A nanobody against a winged helix-turn-helix domain-containing protein from Halobacteria: residue changes at the interface

The target is a winged helix-turn-helix domain-containing protein from Halobacteria, and the binder is a nanobody; residues are numbered sequentially along each chain as shown.
Target sequence: MNERKSAHWMKQLDERILEYIDRDGMATPRMMARDRAFTASPSHIWERCQMLYYIRFVEPIYSDMYDLTTDGMLYLQGKIDADHRPKPTVERVLGG
Starting nanobody sequence: EVQLVESGGGLVQAGGSLRLSCVASGITDIRKAMAWYRQPPGNERDWVATIGRKDTDYADSVKGRFTVSRDNAKNTLYLQMNSLEPEDTATYYCWDNRNKIWGQGTLVTVSS

Computed backbone of the complex, before any changes:
């Protein structure tokens, strides 16, 4: 069993998002917010999806439908280190 | 080999209804998330609806009018479209995220 190599900026919510998409295949923030494993709002989940997209663990499929990337899957398997990627910040992800 | 085949499109008057089908063949598991998208003439594909393992979601423009469902025994995904409007005119595609494949599309034309 490989432990995940999370980054210092990652939240527990990020782990729940990745796990949900891995299990279900793809999801919107609203679908995740309705799941009993989540206590966050759809907009909060969306913000985390932007951070996860920045580091290429998820990707959108037209609008706010998110899919898990190969790197996201490898992260969940403990095979890559999230802390070696550029840190997403509000300025870098949402900039403008 | 995995294939998705959409059917049920056609010409319908505004206010009418259609039911689209997407039959999956080959090795696929429609119990995971699947989705309907549409491509209006001359525009990009837009998300319409997703059916996941436990829940569904809809684009705001179709919510309350469209219903996605599936029949696991028939390996078929459905889109029930009610109260159709001319703006719903598009080629409708199903998407299987597991295999990363699209169907061929089925054309829906809504006349005023």
């Amino acid at each position: 069993m490989n432990e995940r190599k999370s980054a210092h900026w990652m939240k527990q919510l990020d782990e729940r998002i990745l796990e949900y998409i891995d299990r279900d295949g793809m999801a919107t923030p609203r679908m995740m917010a309705r799941d009993r494993a989540f206590t966050a709002s759809p907009s909060h989940i969306w913000e985390r999806c932007q951070m996860l997209y920045y580091i290429r663990f998820v990707e959108p499929i037209y609008s706010d439908m998110y899919d898990l990337t190969t790197d996201g899957m490898l992260y969940l398997q403990g095979k890559i280190d999230a802390d070696h990627r550029p840190k997403p910040t509000v300025e870098r992800v949402l900039g403008g | 080999e995995v294939q998705l085949v959409e059917s049920g499109g056609g010409l319908v008057q505004a206010g009418g209804s259609l039911r689209l089908s997407c039959v999956a063949s080959g090795i696929t598991d429609i119990r995971k998330a699947m989705a309907w998208y549409r491509q209006p003439p001359g525009n990009e594909r837009d998300w319409v609806a997703t059916i996941g393992r436990k829940d569904t979601d809809y684009a705001d423009s179709v919510k309350g009018r469209f219903t996605v469902s599936r029949d696991n025994a028939k390996n078929t995904l459905y889109l029930q479209m009610n109260s159709l409007e001319p703006e719903d005119t598009a080629t409708y595609y199903c998407w299987d995220n597991r295999n990363k494949i699209w169907g061929q599309g089925t054309l829906v034309t809504v006349s005023s």
All structures and binding effects described here are computed from models, and none has been tested by experiment.

The first variant carries Gly52Arg, in the second complementarity-determining loop (CDR2). In the working design, which is the starting nanobody, Gly52 makes only light contact with the target's Asp24 and Met31. The predicted effect is negative, and the model finds no placement of the variant that can be trusted, so no contacts can be assigned to Arg52. A likely reason is size: a long, charged side chain replaces a residue that has none, and this version of the interface may not have room for it. The working design stays as it was.

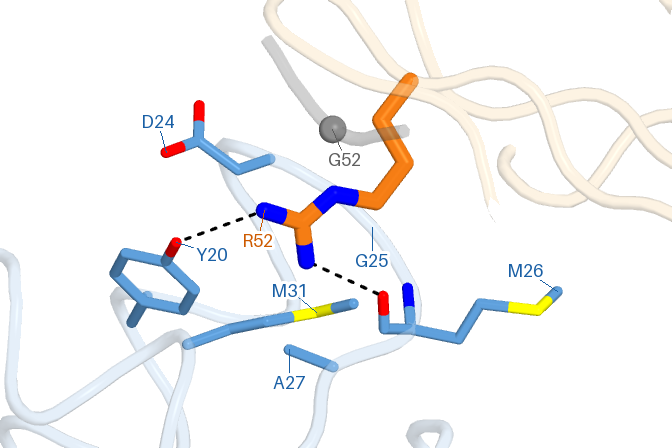
Close-up of Gly52Arg, with the old residue in gray, the new side chain in orange and the target's Tyr20, Asp24, Gly25, Met26, Ala27 and Met31 in blue. The close-ups each come from a single predicted structure, whose polar contacts are dashed; the discussion ignores those that don't recur across predictions.

The second variant carries Lys32Arg in CDR1. The Lys32 side chain hydrogen-bonds to the backbone of the target's Arg23. Here the predicted effect is neutral. Arg32 loses that hydrogen bond and instead lies loosely against Ile21, Asp22, Arg23, Asp24 and Gly25 of the target. Both side chains are long and positively charged, which may be why the exchange matters so little. It is not carried forward.

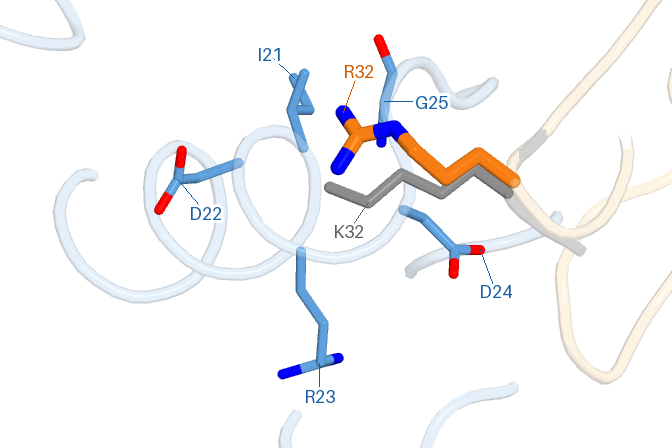
Close-up of Lys32Arg with the target's Ile21, Asp22, Arg23, Asp24 and Gly25.

The third variant combines three CDR2 changes: Thr50Trp, Lys54Tyr and Asp57Tyr. Thr50 packs against the target's Met31 and Met65, and Lys54 forms a salt bridge with Asp35. Asp57 hydrogen-bonds to Thr28, pairs with the charge of Arg30, and packs against Thr28, Arg30 and Met31. The predicted effect is strongly negative, with no dependable pose. Tyrosine carries no charge, so neither salt bridge could survive at positions 54 and 57, and tryptophan is far bulkier than threonine. Any of these may contribute, and the variant cannot say which dominates. The working design is unchanged.

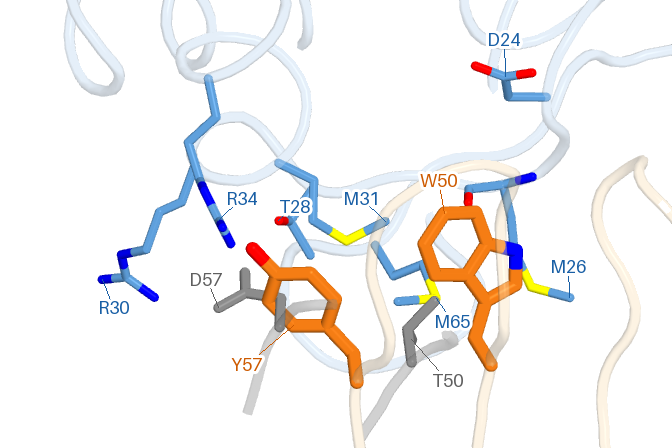
Close-up of Asp57Tyr and Thr50Trp with the target's Asp24, Met26, Thr28, Arg30, Met31, Arg34 and Met65.

The fourth variant carries Arg53Ala, also in CDR2. Arg53 packs against the target's Arg23 and Asp24, but its positive charge lies close to the like charge of Arg23. The predicted effect is neutral. Ala53 retains only a light touch on Asp24. The loss of packing may be offset by the removal of the unfavorable charge pair. The change is not adopted.

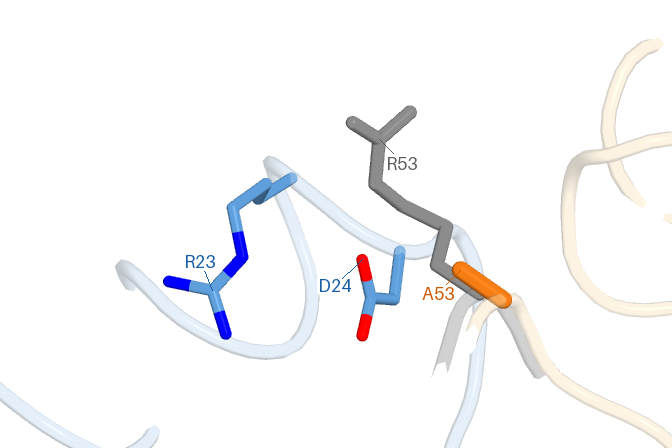
Close-up of Arg53Ala with the target's Arg23 and Asp24.

The fifth variant carries Asn97Leu in CDR3. Asn97 packs against the target's Gly25 and Met26, and its side chain hydrogen-bonds to the backbone of Gly25 and to Asp67. For this single change the predicted effect is strongly negative, and the modeled complex no longer has a reliable arrangement. Leucine is similar in size to asparagine but cannot hydrogen-bond through its side chain, so a greasy group beside the charged Asp67 is a plausible problem. The working design keeps Asn97.

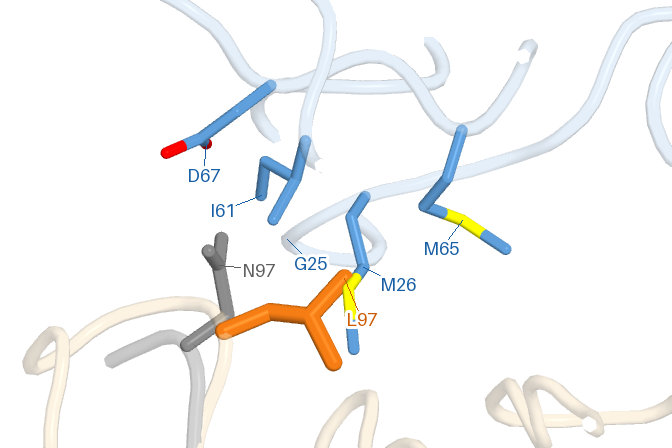
Close-up of Asn97Leu, the variant laid onto the earlier design's pose, with the target's Gly25, Met26, Ile61, Met65 and Asp67.

The sixth variant carries Asn97Ser at the same position, replacing the same contacts with Gly25, Met26 and Asp67. The predicted effect is positive, and Ser97 enters the working design. Its side chain hydrogen-bonds to the backbone of Met26, keeps the hydrogen bond to Asp67 and still packs against Met26. Nearby, Lys32 now hydrogen-bonds to the backbone of Asp22 rather than Arg23 and packs against Asp24, while Ala33 gains packing on Gly25. Serine is smaller than asparagine yet still polar, which may allow this closer fit.

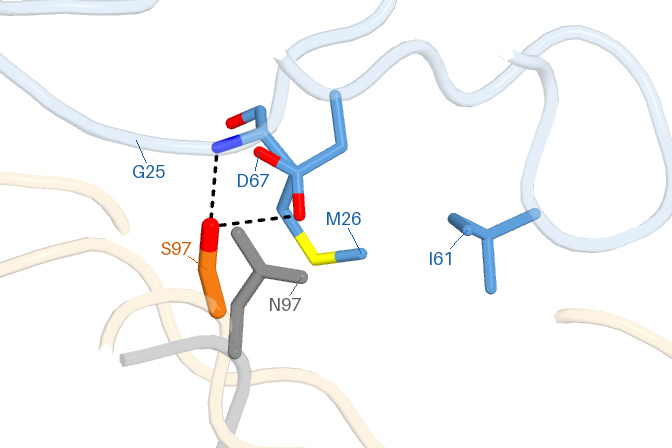
Close-up of Asn97Ser with the target's Gly25, Met26, Ile61 and Asp67.

The seventh variant combines Gly52Arg, Tyr58Arg and Ser97Met. Gly52 lightly touches the target's Met31, the backbone of Tyr58 hydrogen-bonds to Arg30, and Ser97 makes the contacts with Met26 and Asp67 just described. The predicted effect is strongly negative, and no credible pose emerges. Methionine is larger than serine and nonpolar, while Arg58 brings a positive charge near the target's Arg30; either could hurt, but the changes are not separated. None is kept.

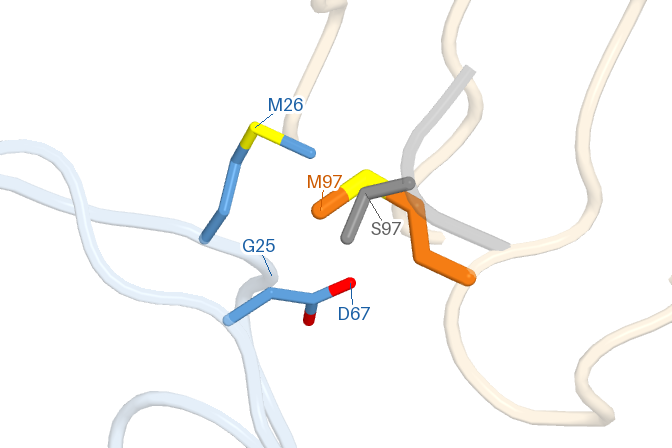
Close-up of Ser97Met with the target's Gly25, Met26 and Asp67.

The eighth variant combines Lys32Tyr and Ala35Met in CDR1 with Asp57Leu in CDR2. Lys32 hydrogen-bonds to the backbone of the target's Asp22 and packs on Asp24, Ala35 packs on Met26, and Asp57 hydrogen-bonds to Thr28, pairs with Arg30 and packs on Arg30 and Met31. Again the predicted effect is strongly negative, without a pose to rely on. Leucine cannot replace the charge of Asp57, a probable cost, though the shares of the other two changes are unknown. The working design remains as before.

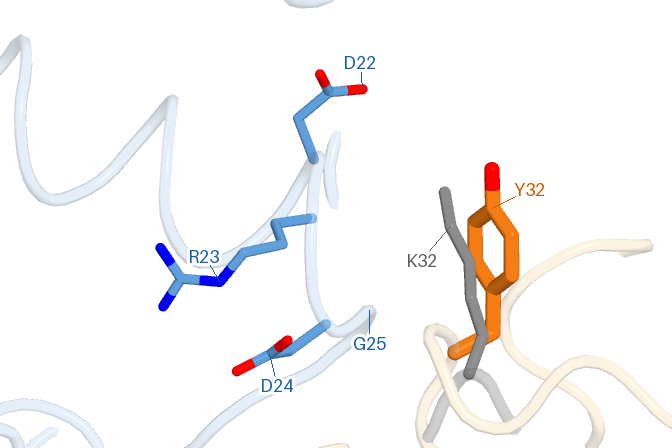
Close-up of Lys32Tyr, the variant laid onto the earlier design's pose, with the target's Asp22, Arg23, Asp24 and Gly25.

The ninth variant combines Asp29Ser and Ile30Leu in CDR1 with Ser97Asp in CDR3. Asp29 and Ile30 have no lasting contact with the target, whereas Ser97 hydrogen-bonds to the backbone of Met26 and to Asp67. The predicted effect is neutral. Ser29 and Leu30 remain clear of the target. Asp97 keeps its packing and its hydrogen bond at Met26, but now sets a negative charge near that of Asp67, and Lys100 loses a hydrogen bond to the backbone of Leu68. The retained Met26 contacts may compensate for the charge clash. None of the three changes is adopted.

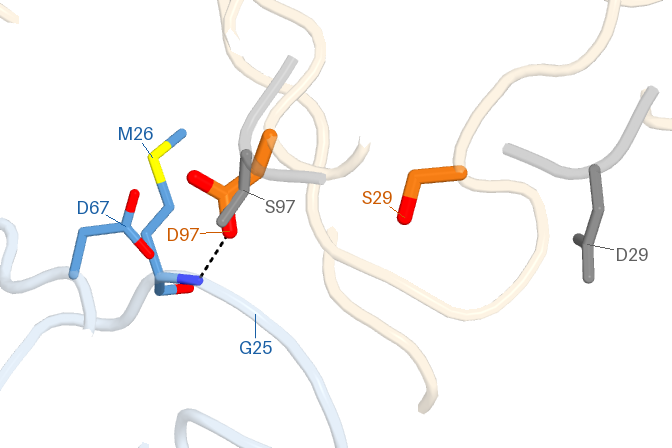
Close-up of Ser97Asp and Asp29Ser with the target's Gly25, Met26 and Asp67.

The tenth variant carries Thr50Ile in CDR2. Thr50 packs against the target's Met31 and Met65. The predicted effect is positive, and Ile50 joins Ser97 in the working design. Ile50 keeps both contacts and adds Met26. Elsewhere, Asp46 gains a hydrogen bond to Ser63 and Trp47 one to Asp64, while Lys32 loses packing on Asp24 and Asp57 loses packing on Arg30. A larger, fully nonpolar side chain probably suits this cluster of methionines better than threonine does.

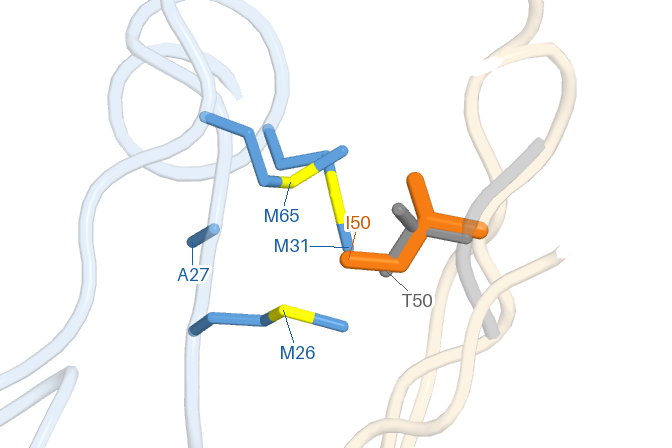
Close-up of Thr50Ile with the target's Met26, Ala27, Met31 and Met65.

The eleventh variant combines Lys32Arg, Ile50Gly and Asp57Ala. Lys32 hydrogen-bonds to the backbone of the target's Asp22, Ile50 packs on the three methionines, and Asp57 hydrogen-bonds to Thr28, pairs with Arg30 and packs on Met31. The predicted effect is strongly negative, and the whole binder shifts on the target. Arg32 keeps the hydrogen bond and adds a salt bridge with Asp22, but Gly50 only grazes Met26, and Ala57 packs on Met65 without any charge pairing. Ala33 and Tyr37 also lose contacts. Losing both the nonpolar side chain at 50 and the charge at 57 is a likely cause, although their shares cannot be told apart. The working design stands.

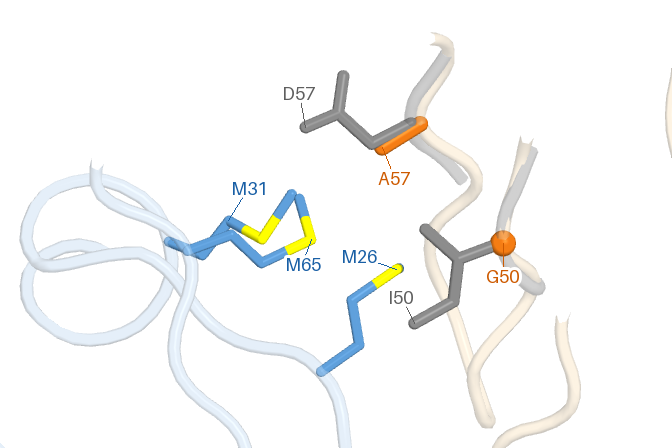
Close-up of Asp57Ala and Ile50Gly, the old binder laid onto the new pose, with the target's Met26, Met31 and Met65.

The twelfth variant returns to Gly52Arg, now in the presence of Ile50 and Ser97. Gly52 only brushes the target's Met31. This time the predicted effect is neutral. Arg52 is well placed: its side chain hydrogen-bonds to Tyr20 and to the backbone of Tyr20, Gly25 and Met26, forms a salt bridge with Asp24, and packs on Tyr20, Asp24, Ala27 and Met31. Against this, it sits near the like charge of Arg23, Arg53 loses packing on Asp24, and Asp57 loses its hydrogen bond to Thr28. These losses may cancel the gains. Gly52 is retained.

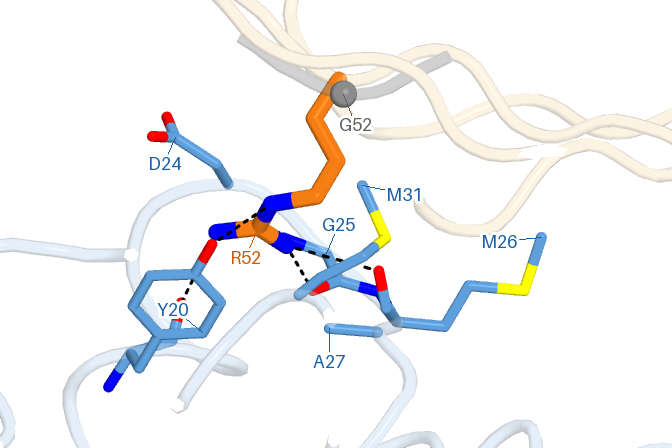
Close-up of Gly52Arg with the target's Tyr20, Asp24, Gly25, Met26, Ala27 and Met31.

The thirteenth variant combines Ala33Trp, Asp57Glu and Ser97Arg. Ala33 shares a backbone-to-backbone hydrogen bond with the target's Asp24 and packs on Gly25 and Met26; Asp57 contacts Thr28, Arg30 and Met31; Ser97 contacts Met26 and Asp67. The predicted effect is strongly negative, and no trustworthy pose results. Two small residues become very large ones, so crowding is a reasonable suspicion, but the variant does not isolate it. Nothing is carried forward.

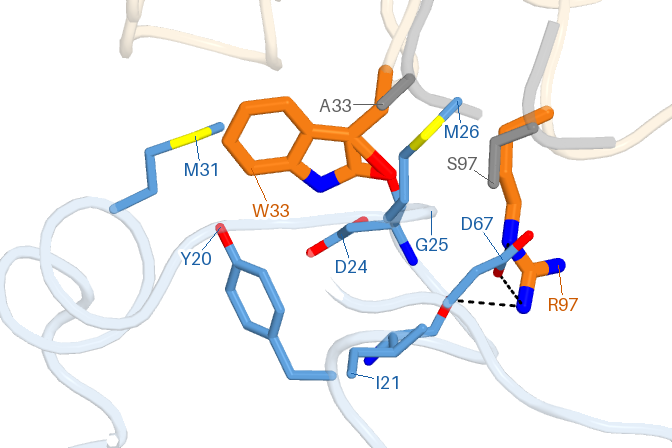
Close-up of Ala33Trp and Ser97Arg with the target's Tyr20, Ile21, Asp24, Gly25, Met26, Met31 and Asp67.

The fourteenth variant carries Ser97Gly, which removes the side chain that hydrogen-bonds to the backbone of the target's Met26 and to Asp67. The predicted effect is neutral. Gly97 lies lightly against Gly25, Met26 and Asp67, and Lys32 regains packing on Asp24. The serine's hydrogen bonds therefore do not seem decisive in the prediction; small size may matter more. Ser97 stays.

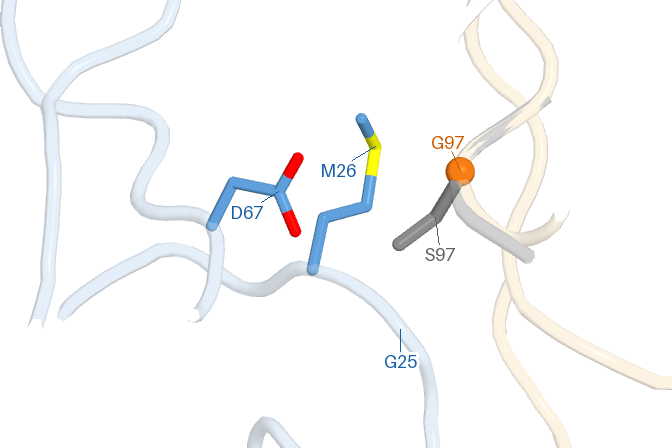
Close-up of Ser97Gly with the target's Gly25, Met26 and Asp67.

The fifteenth variant combines Arg31Glu, Lys32Tyr and Gly52Arg. Arg31 lightly touches the target's Arg23 and Asp24, Lys32 hydrogen-bonds to the backbone of Asp22, and Gly52 brushes Met31. The predicted effect is positive, and all three changes enter the working design. Tyr32 hydrogen-bonds to the backbone of Ile21 and Asp22 and packs on Arg23, Asp24 and Gly25. Arg52 again hydrogen-bonds to Tyr20 and to the backbone of Tyr20, Gly25 and Met26, while Glu31 only skims Asp24. Since Gly52Arg alone is neutral in this same background, the gain probably needs Glu31, Tyr32 or the combination; the broad aromatic contact of Tyr32 is one candidate.

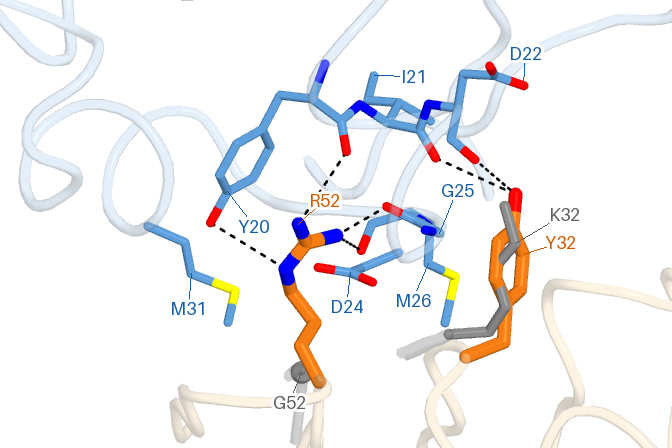
Close-up of Lys32Tyr and Gly52Arg with the target's Tyr20, Ile21, Asp22, Asp24, Gly25, Met26 and Met31.

The sixteenth variant carries Ala35Val in CDR1, where Ala35 lightly touches the target's Met26. The predicted effect is neutral. Val35 packs more fully on Met26, as its larger nonpolar side chain would suggest, but the contacts do not explain why this brings no benefit. Ala35 is kept.

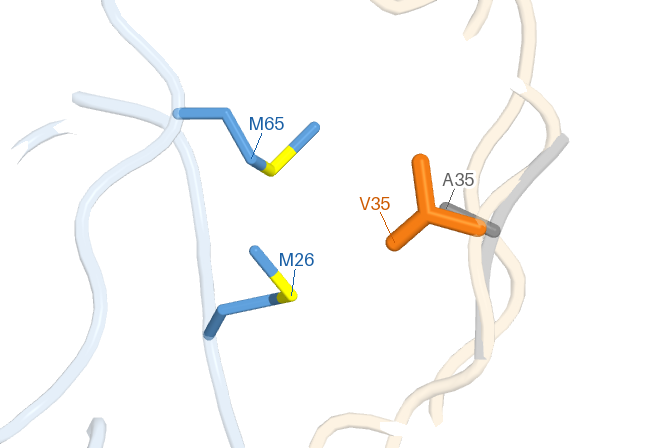
Close-up of Ala35Val with the target's Met26 and Met65.

The seventeenth variant combines Arg52Met, Tyr58Phe and Ser97Arg. Arg52 holds the hydrogen bonds to Tyr20, Gly25 and Met26, the Tyr58 backbone bonds to Arg30, and Ser97 contacts Met26 and Asp67. The predicted effect is strongly negative, with no pose worth interpreting. Methionine cannot reproduce the hydrogen bonds of Arg52, and arginine at 97 is much larger than serine; both are possible causes, not separated here. The working design is unaltered.

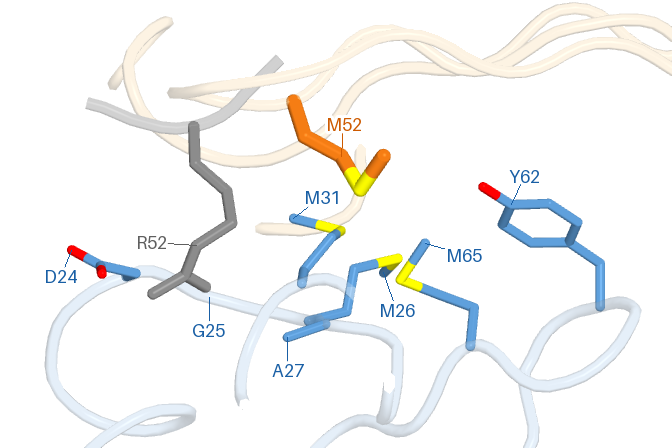
Close-up of Arg52Met with the target's Asp24, Gly25, Met26, Ala27, Met31, Tyr62 and Met65.

The best design overall is therefore the fifteenth variant, which differs from the start by Arg31Glu, Lys32Tyr, Thr50Ile, Gly52Arg and Asn97Ser. Its predicted improvement over the starting nanobody is large.
Final nanobody sequence: EVQLVESGGGLVQAGGSLRLSCVASGITDIEYAMAWYRQPPGNERDWVAIIRRKDTDYADSVKGRFTVSRDNAKNTLYLQMNSLEPEDTATYYCWDSRNKIWGQGTLVTVSS

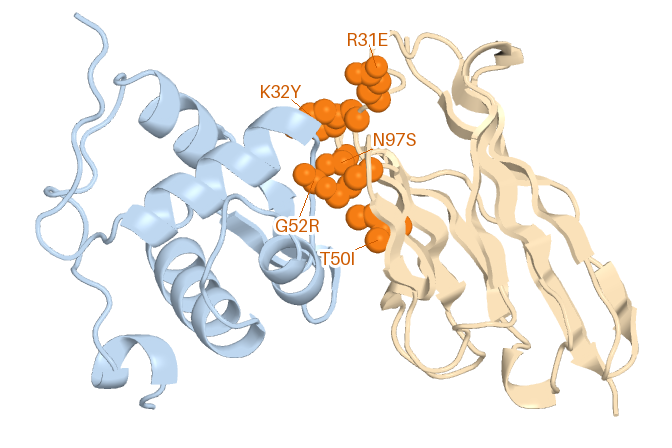
The whole final complex, with the target in pale blue, the binder in pale orange and the side chains that differ from the start as orange spheres.

Taken together, the predictions favor a binder that fills the target's methionine cluster and respects the polar and charged groups around it. Position 50 faces Met26, Met31 and Met65 and favors a medium-sized nonpolar side chain: isoleucine improves on threonine, while tryptophan and glycine appear only in unsuccessful combinations. Position 97, beside Met26 and Asp67, favors a small residue. Serine improves on asparagine and glycine matches serine; aspartate is tolerated alongside two other changes. Leucine is strongly unfavorable by itself, and methionine and arginine occur only in strongly unfavorable groups, so bulky replacements are best avoided there.

Position 52 can hold an arginine that reaches Tyr20, Gly25 and Met26, but its value depends on the surrounding sequence: negative in the starting design, neutral alone after the changes at 50 and 97, and part of a successful trio later. Tyrosine at 32 belongs to that trio but also to an unsuccessful one, so its benefit is likely rather than shown. Asp57 pairs with Arg30, and every variant replacing it does poorly; other changes are always present, so keeping the aspartate is the cautious choice. The same caution applies to Tyr58, whose backbone bonds to Arg30, and to Ala33 against Gly25. Positions 35 and 53 are more forgiving, since valine and alanine respectively leave the prediction unchanged. Finally, added contacts do not guarantee a better prediction, as Gly52Arg and Ala35Val both show.